# Designing a minibinder against a nuclear transport factor 2 family protein

The target was a nuclear transport factor 2 family protein from Actinomycetes.

Target sequence: MPDIDELARGYLASWNESDPAARRALVDALWTDDARYADPIVSADGRQAIEDVMATAQRRFPGLVYRPAGKVDAHRHAARLTWELAPPGGPAVIIGLAVLITARDRLHRVYGFLDPVPVPVPVPVALPVGVSTAVPATAPATVPTGTLHQELNVDP

Starting minibinder: SEPFSEAALASHDNAGDIAEYIFQKVDPKSPDDLRAVLRVVRGKLDLFSTQRMNAFVALMGAWIGGNEELQRKLLSVYEEWKRRQAQ

Computed backbone of the complex, before any changes:
Amino acid sequence: MPDIDELARGYLASWNESDPAARRALVDALWTDDARYADPIVSADGRQAIEDVMATAQRRFPGLVYRPAGKVDAHRHAARLTWELAPPGGPAVIIGLAVLITARDRLHRVYGFLDPVPVPVPVPVALPVGVSTAVPATAPATVPTGTLHQELNVDP
Amino acid sequence: SEPFSEAALASHDNAGDIAEYIFQKVDPKSPDDLRAVLRVVRGKLDLFSTQRMNAFVALMGAWIGGNEELQRKLLSVYEEWKRRQAQ
């Protein structure tokens, strides 16, 4: 039976998987057949709809990857996972939290939340020389993670 | 299916449907689409809870990238939303 860390890695891997057949195989292995996914942007009932959300995210955020951003924290059948969407090796564009609920050793319900993210700020004309608006060129803003959740059930 | 339409986006009356339409229909490479989105959302700020606004800002921020015009417009929308929350 997969442990919570393996479910988390598989969950993130499914969002990063660009091959449709391989992605569907991950969804079939990791989620229950009656699973539901919901976030502030979309909801999806069942494995096909969940896989469709992942496919859409791949098309909408080319060049970005999902990665863990902290340890998985879990008890009983519930876990929380903070994650980032970012260019490989680059600063986070989006930061989110996923709540994973398991049943039958698989992902059963997944609820996504997005952290407040810095909105890029142009340098105001009145700022002194040398003051940055603190927005990197690849800005750690702000692609919805709400359709793109990472989740684990990890029993500490 | 139907391409992005400012009128179609404007016809939605809750922030979840707005965010989903943007996610599904907007061309991330089209500044005109992104401008239209910012225009519509500016007129509907009272519909947005914190999580819905976080989602909107995340979508737009990722797609706007370094475009300074669009960054200023997004910031203006977000700051007005914050001002309304403080009331």

All structures and outcomes here were computed, with each effect judged by comparing the scores of predicted interfaces.

## Binder helices 2 to 4

The first step changed binder glutamine 51 to serine, alanine 58 to leucine and tryptophan 63 to phenylalanine. Predicted binding was far weaker. Ser51 and Phe63 lacked their predecessors' hydrogen bonds to the target backbone at Leu114 and Arg60, respectively, which may explain the drop. The starting design remained the current lead.

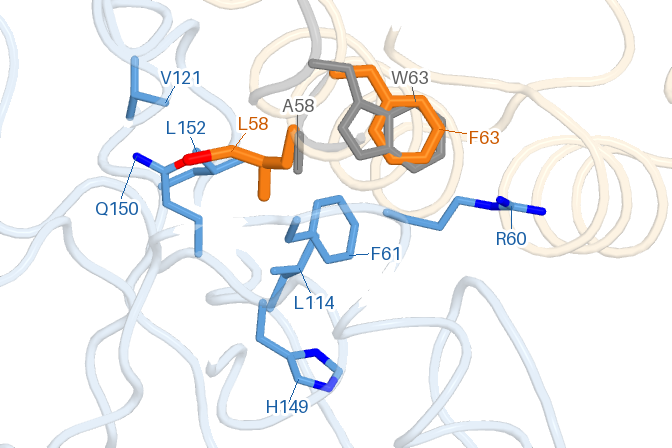
Leu58 and Phe63 near target Arg60, Phe61 and Leu114, with the old binder overlaid (old side chains gray, new orange, target blue). Here and below, any dashes link polar atoms that lie close in one sampled model; the text follows the consensus of the predictions, so the two can differ.

Next came glutamine 24 to tyrosine and alanine 62 to phenylalanine, a pair that was superior by the score. Tyr24 traded a backbone hydrogen bond with target Arg60 for packing against Val42 and Thr56. Phe62 reached target Phe61 and Leu64, where alanine had only grazed Val93. Both rings plausibly buried more nonpolar surface, and the repositioned binder gained hydrogen bonds from Glu20 to target Ile41 and Ser43. This became the current lead.

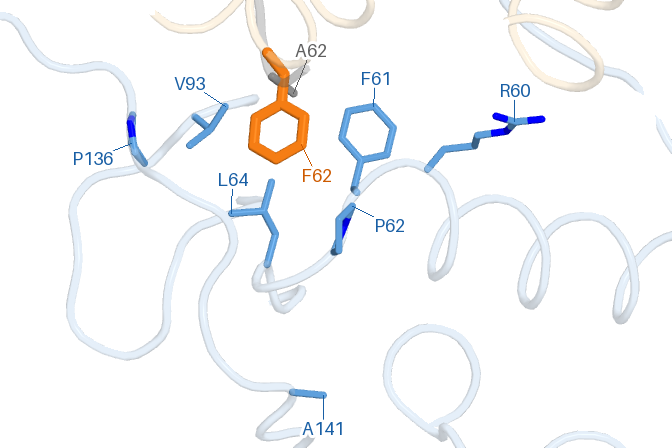
Alanine 62 to phenylalanine, beside target Phe61, Pro62, Leu64 and Val93.

Changing arginine 39 to lysine, alanine 55 to glycine and glycine 66 to asparagine made predicted binding stronger again. Position 39 had no consistent target contact either way, Gly55 gave up alanine's packing against target Pro40 and Ile41, and Asn66 only brushed target His149, Glu151 and Leu152. The binder moved, but these contacts did not explain the gain. All three substitutions joined the current lead.

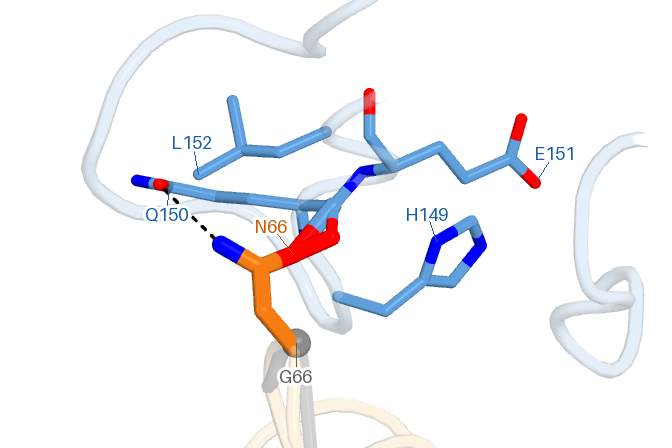
Glycine 66 to asparagine near target His149 through Leu152, with the old binder overlaid.

Arginine 52 to lysine with alanine 58 to lysine was far inferior by the score, and was dropped. Lys52 still touched target Pro40 but lost arginine's hydrogen bond to its backbone. Lys58 brought a long, charged side chain to hydrophobic target Ile94, probably a poor match.

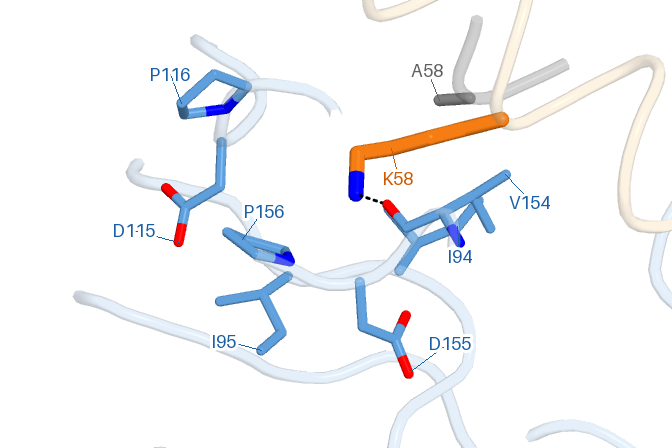
Alanine 58 to lysine, near target Ile94, Asp115 and Pro116.

## Around target Pro40 and Ile41

The following step combined alanine 19 to arginine, glutamate 20 to isoleucine and isoleucine 22 to valine. Predicted binding fell far below the current lead's, and the binder could not be placed reliably. Ala19 had rested against target Ile41, where arginine might not fit, and isoleucine could not supply Glu20's side-chain hydrogen bonds to target Ser43.

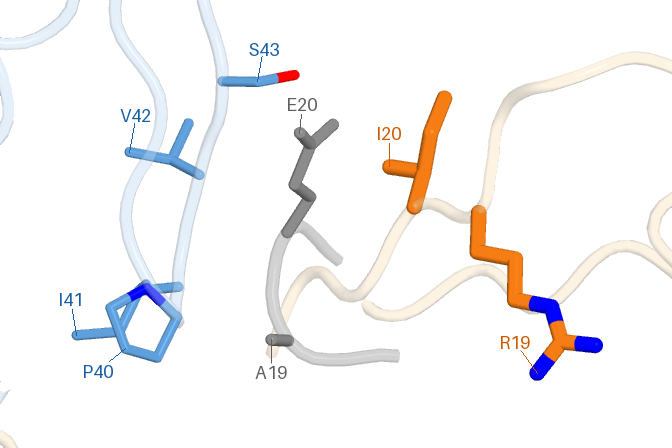
Arg19 and Ile20 laid onto the earlier pose, beside target Pro40 through Ser43.

With arginine 52 to leucine, asparagine 66 to leucine and arginine 72 to lysine, the design was also far inferior by the score. Leu66 moved to target Thr133, and Lys72 lost arginine's contact with target Pro122. Like lysine before it, Leu52 touched target Pro40 without a hydrogen bond, suggesting that packing alone was insufficient there.

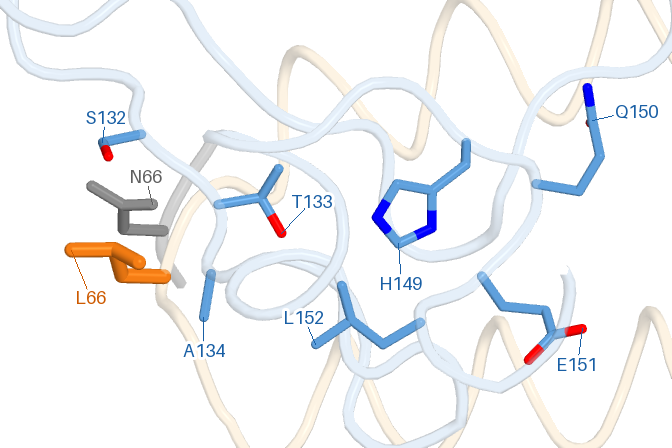
Asparagine 66 to leucine, with target Thr133 and His149 through Leu152.

Alanine 19 to lysine and proline 28 to lysine gave much weaker predicted binding, with no trustworthy placement. Pro28 had leaned against target Arg60, whose positive charge might repel lysine. Position 19 had again put a long cation where alanine met target Ile41, though neither substitution was tested alone.

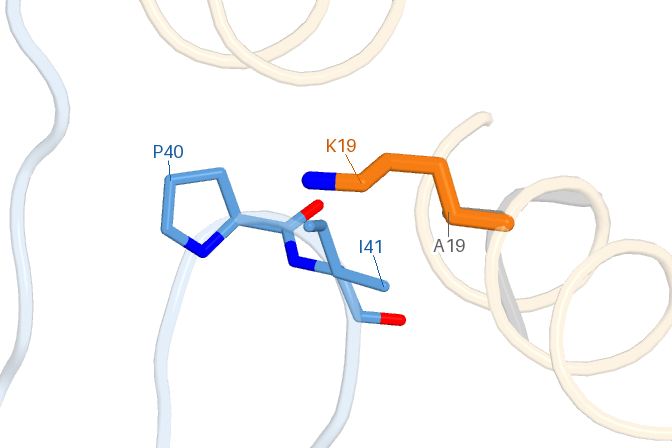
Lys19 laid onto the earlier pose, next to target Pro40 and Ile41.

## Around target Phe113 and Leu114

Another step paired valine 26 to glutamate with glutamine 51 to phenylalanine. It was far inferior by the score. Glu26 kept the backbone hydrogen bond to target Arg60, and binder Asp27 gained a salt bridge to that arginine. Phe51 lay against target Asp39, Pro40 and Phe113, but its ring could not replace glutamine's hydrogen bond to Leu114.

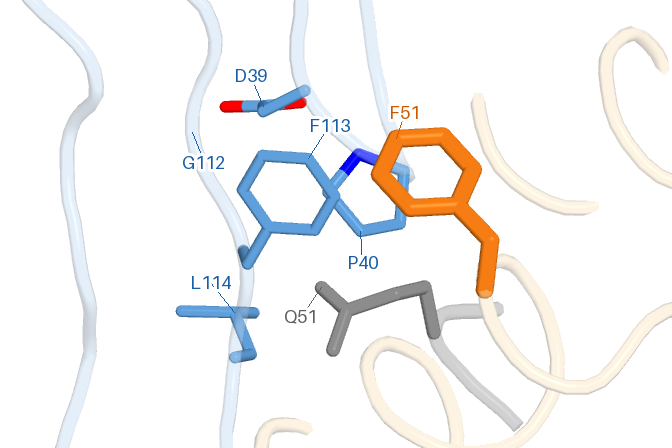
Glutamine 51 to phenylalanine, among target Asp39, Pro40, Phe113 and Leu114.

Glutamine 51 to histidine, asparagine 66 to arginine and glutamine 71 to serine likewise left predicted binding much weaker. His51 retained only target Phe113, Arg66 skimmed target Ala126, and Ser71 no longer reached target Pro120. Although polar, histidine also missed the Leu114 backbone, hinting that glutamine's reach and geometry mattered.

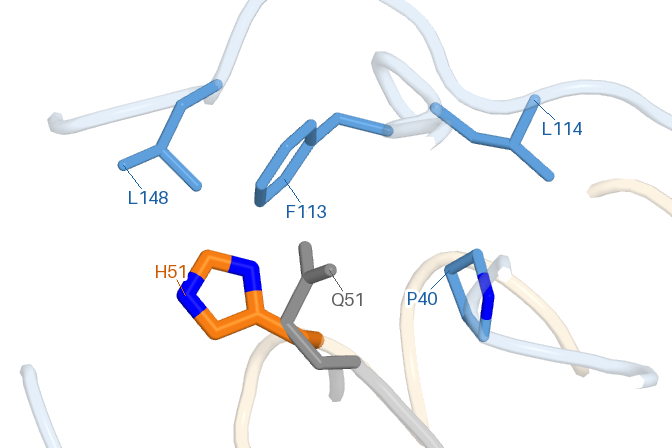
Glutamine 51 to histidine, near target Pro40, Phe113 and Leu114.

After asparagine 54 to isoleucine and glycine 65 to histidine, the score was about level, and the current lead stayed. Ile54 lost a hydrogen bond to the target's Leu114 backbone but still contacted Leu114, Asp115 and Pro116, while His65 found target Val123. That bond was apparently dispensable, or the new packing compensated.

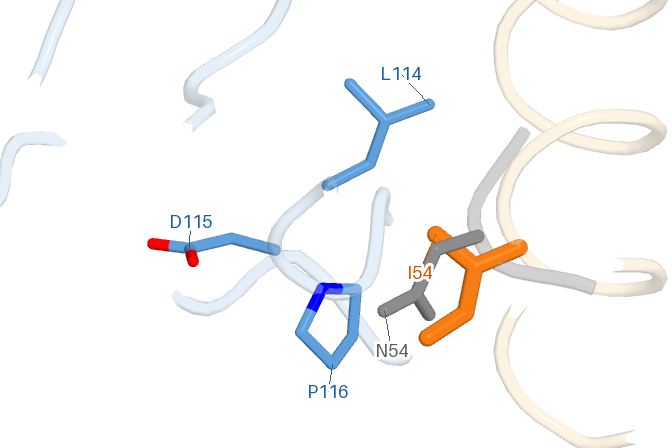
Asparagine 54 to isoleucine, alongside target Leu114, Asp115 and Pro116.

## The patch from target Ile41 to Leu64

Glutamate 20 to glutamine, leucine 59 to methionine and phenylalanine 62 to tyrosine left predicted binding essentially unchanged. Gln20 preserved the hydrogen bonds to the target backbone at Ile41 and Ser43, suggesting that charge was unnecessary. Met59 met target Ile41 and Phe61 as leucine had. Tyr62 kept most of the ring's contacts and added a hydrogen bond to the target's Pro62 backbone. These substitutions were not carried forward.

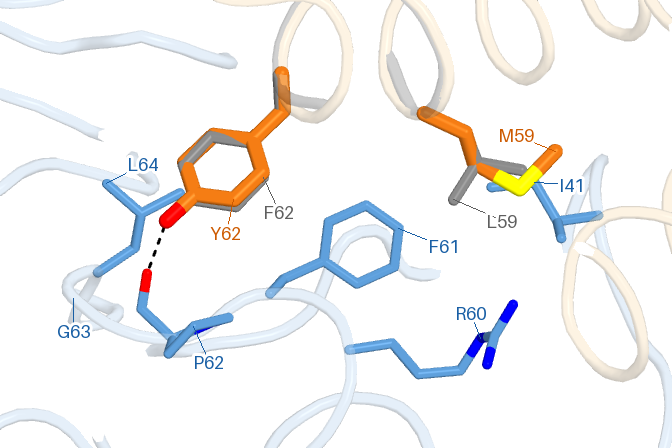
Tyr62 and Met59 near target Ile41, Phe61, Pro62 and Leu64, with the old binder overlaid.

A step with glutamate 20 to aspartate, phenylalanine 23 to isoleucine and alanine 58 to leucine proved far inferior by the score. The shorter Asp20 lost its hydrogen bonds. Phe23 had spanned target Ile41, Val42, Thr56, Ala57 and Arg60, whereas Ile23 reached only Ile41 and Val42. Leu58 still met target Ile94, but may have been too bulky.

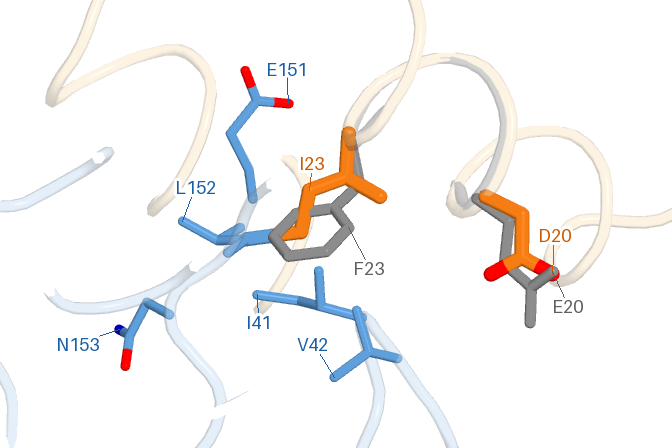
Ile23 and Asp20 with target Ile41 and Val42, the old binder overlaid.

When glutamate 20 to aspartate was paired with phenylalanine 23 to arginine, predicted binding was again far weaker. Asp20 only grazed target Ile41. Arg23 kept target Val42 and the backbone hydrogen bond to Arg60, but lost the ring's other contacts. This patch seemed to prefer a broad, nonpolar side chain, though Asp20 clouded both comparisons.

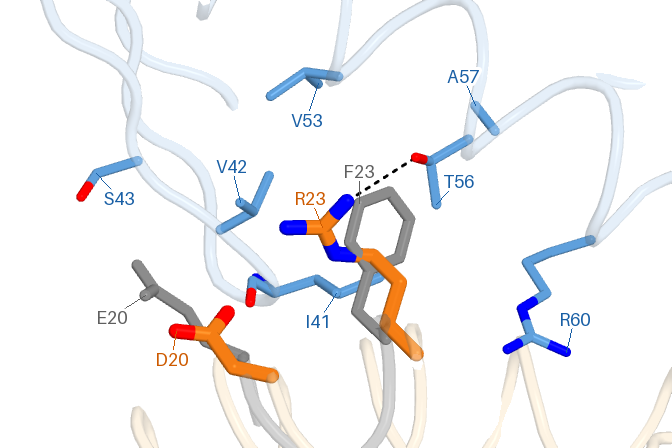
Arg23 and Asp20 near target Ile41, Val42, Thr56, Ala57 and Arg60.

Glutamine 51 to glycine, phenylalanine 62 to isoleucine and glutamine 71 to leucine together were far inferior by the score. Ile62 kept target Phe61 and Leu64 while exchanging Pro62 and Thr147 for Val93 and Ile94, and Leu71 retained target Pro120. Gly51 lost nearly all contact, including the hydrogen bond to target Leu114, making it a likely contributor.

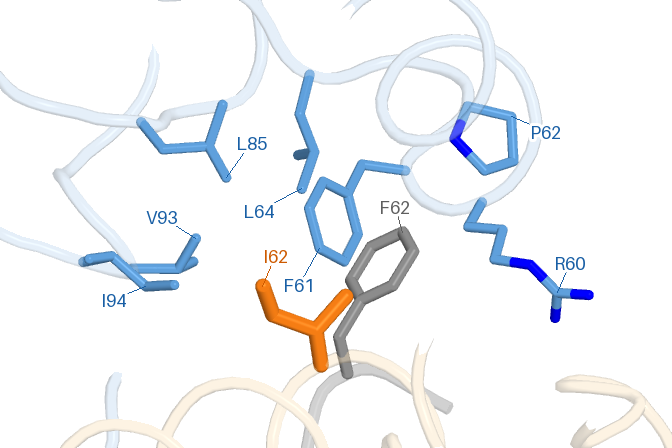
Phenylalanine 62 to isoleucine, among target Phe61, Leu64, Val93 and Ile94.

## Binder helices 2 and 4

Changing tyrosine 24 to lysine, lysine 25 to proline and asparagine 54 to glutamate made predicted binding far weaker and left the placement uncertain. Lys24 removed the ring that had covered target Val42 and Thr56, Pro25 may have distorted its helix, and Glu54 could have been repelled by target Asp115.

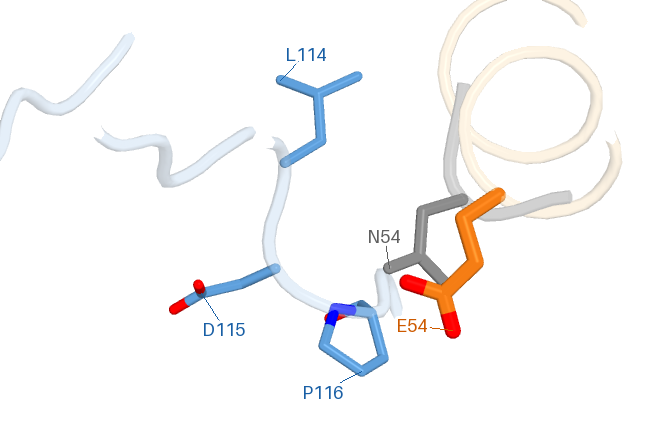
Glu54 laid onto the earlier pose, beside target Leu114, Asp115 and Pro116.

## The whole interface

The best design came from the third step and carried Tyr24, Lys39, Gly55, Phe62 and Asn66. It was far superior to the start by the score, with a confidently predicted interface.

Final minibinder: SEPFSEAALASHDNAGDIAEYIFYKVDPKSPDDLRAVLKVVRGKLDLFSTQRMNGFVALMGFWIGNNEELQRKLLSVYEEWKRRQAQ

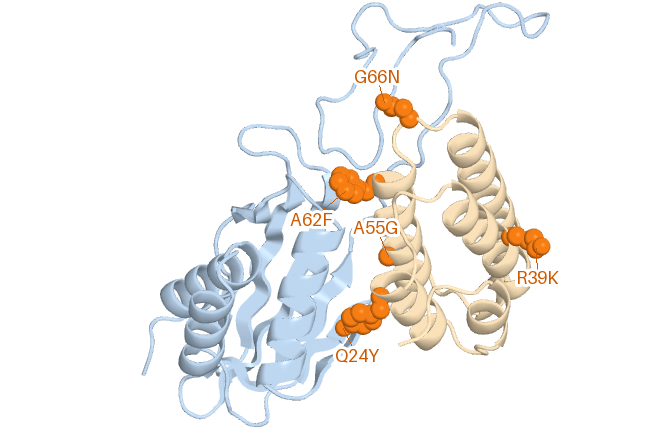
The final complex, with the target pale blue, the binder pale orange and changed side chains as orange spheres.

Since substitutions always came in groups, preferences at single positions are inferences. The predictions favor aromatic binder residues at 23 and 24 over target Val42 and Thr56, phenylalanine or tyrosine at 62 against target Phe61 and Leu64, and leucine or methionine at 59. They also favor side chains that reach the target backbone: glutamate or glutamine at 20 for Ser43, Gln51 for Leu114, Arg52 for Pro40 and Trp63 for Arg60.

They argue against enlarging binder Ala19 or Ala58, which sit against target isoleucines, and against shortening position 20, removing the ring at 23 or replacing Gln51, whose every replacement lost its hydrogen bond and came with much weaker predicted binding.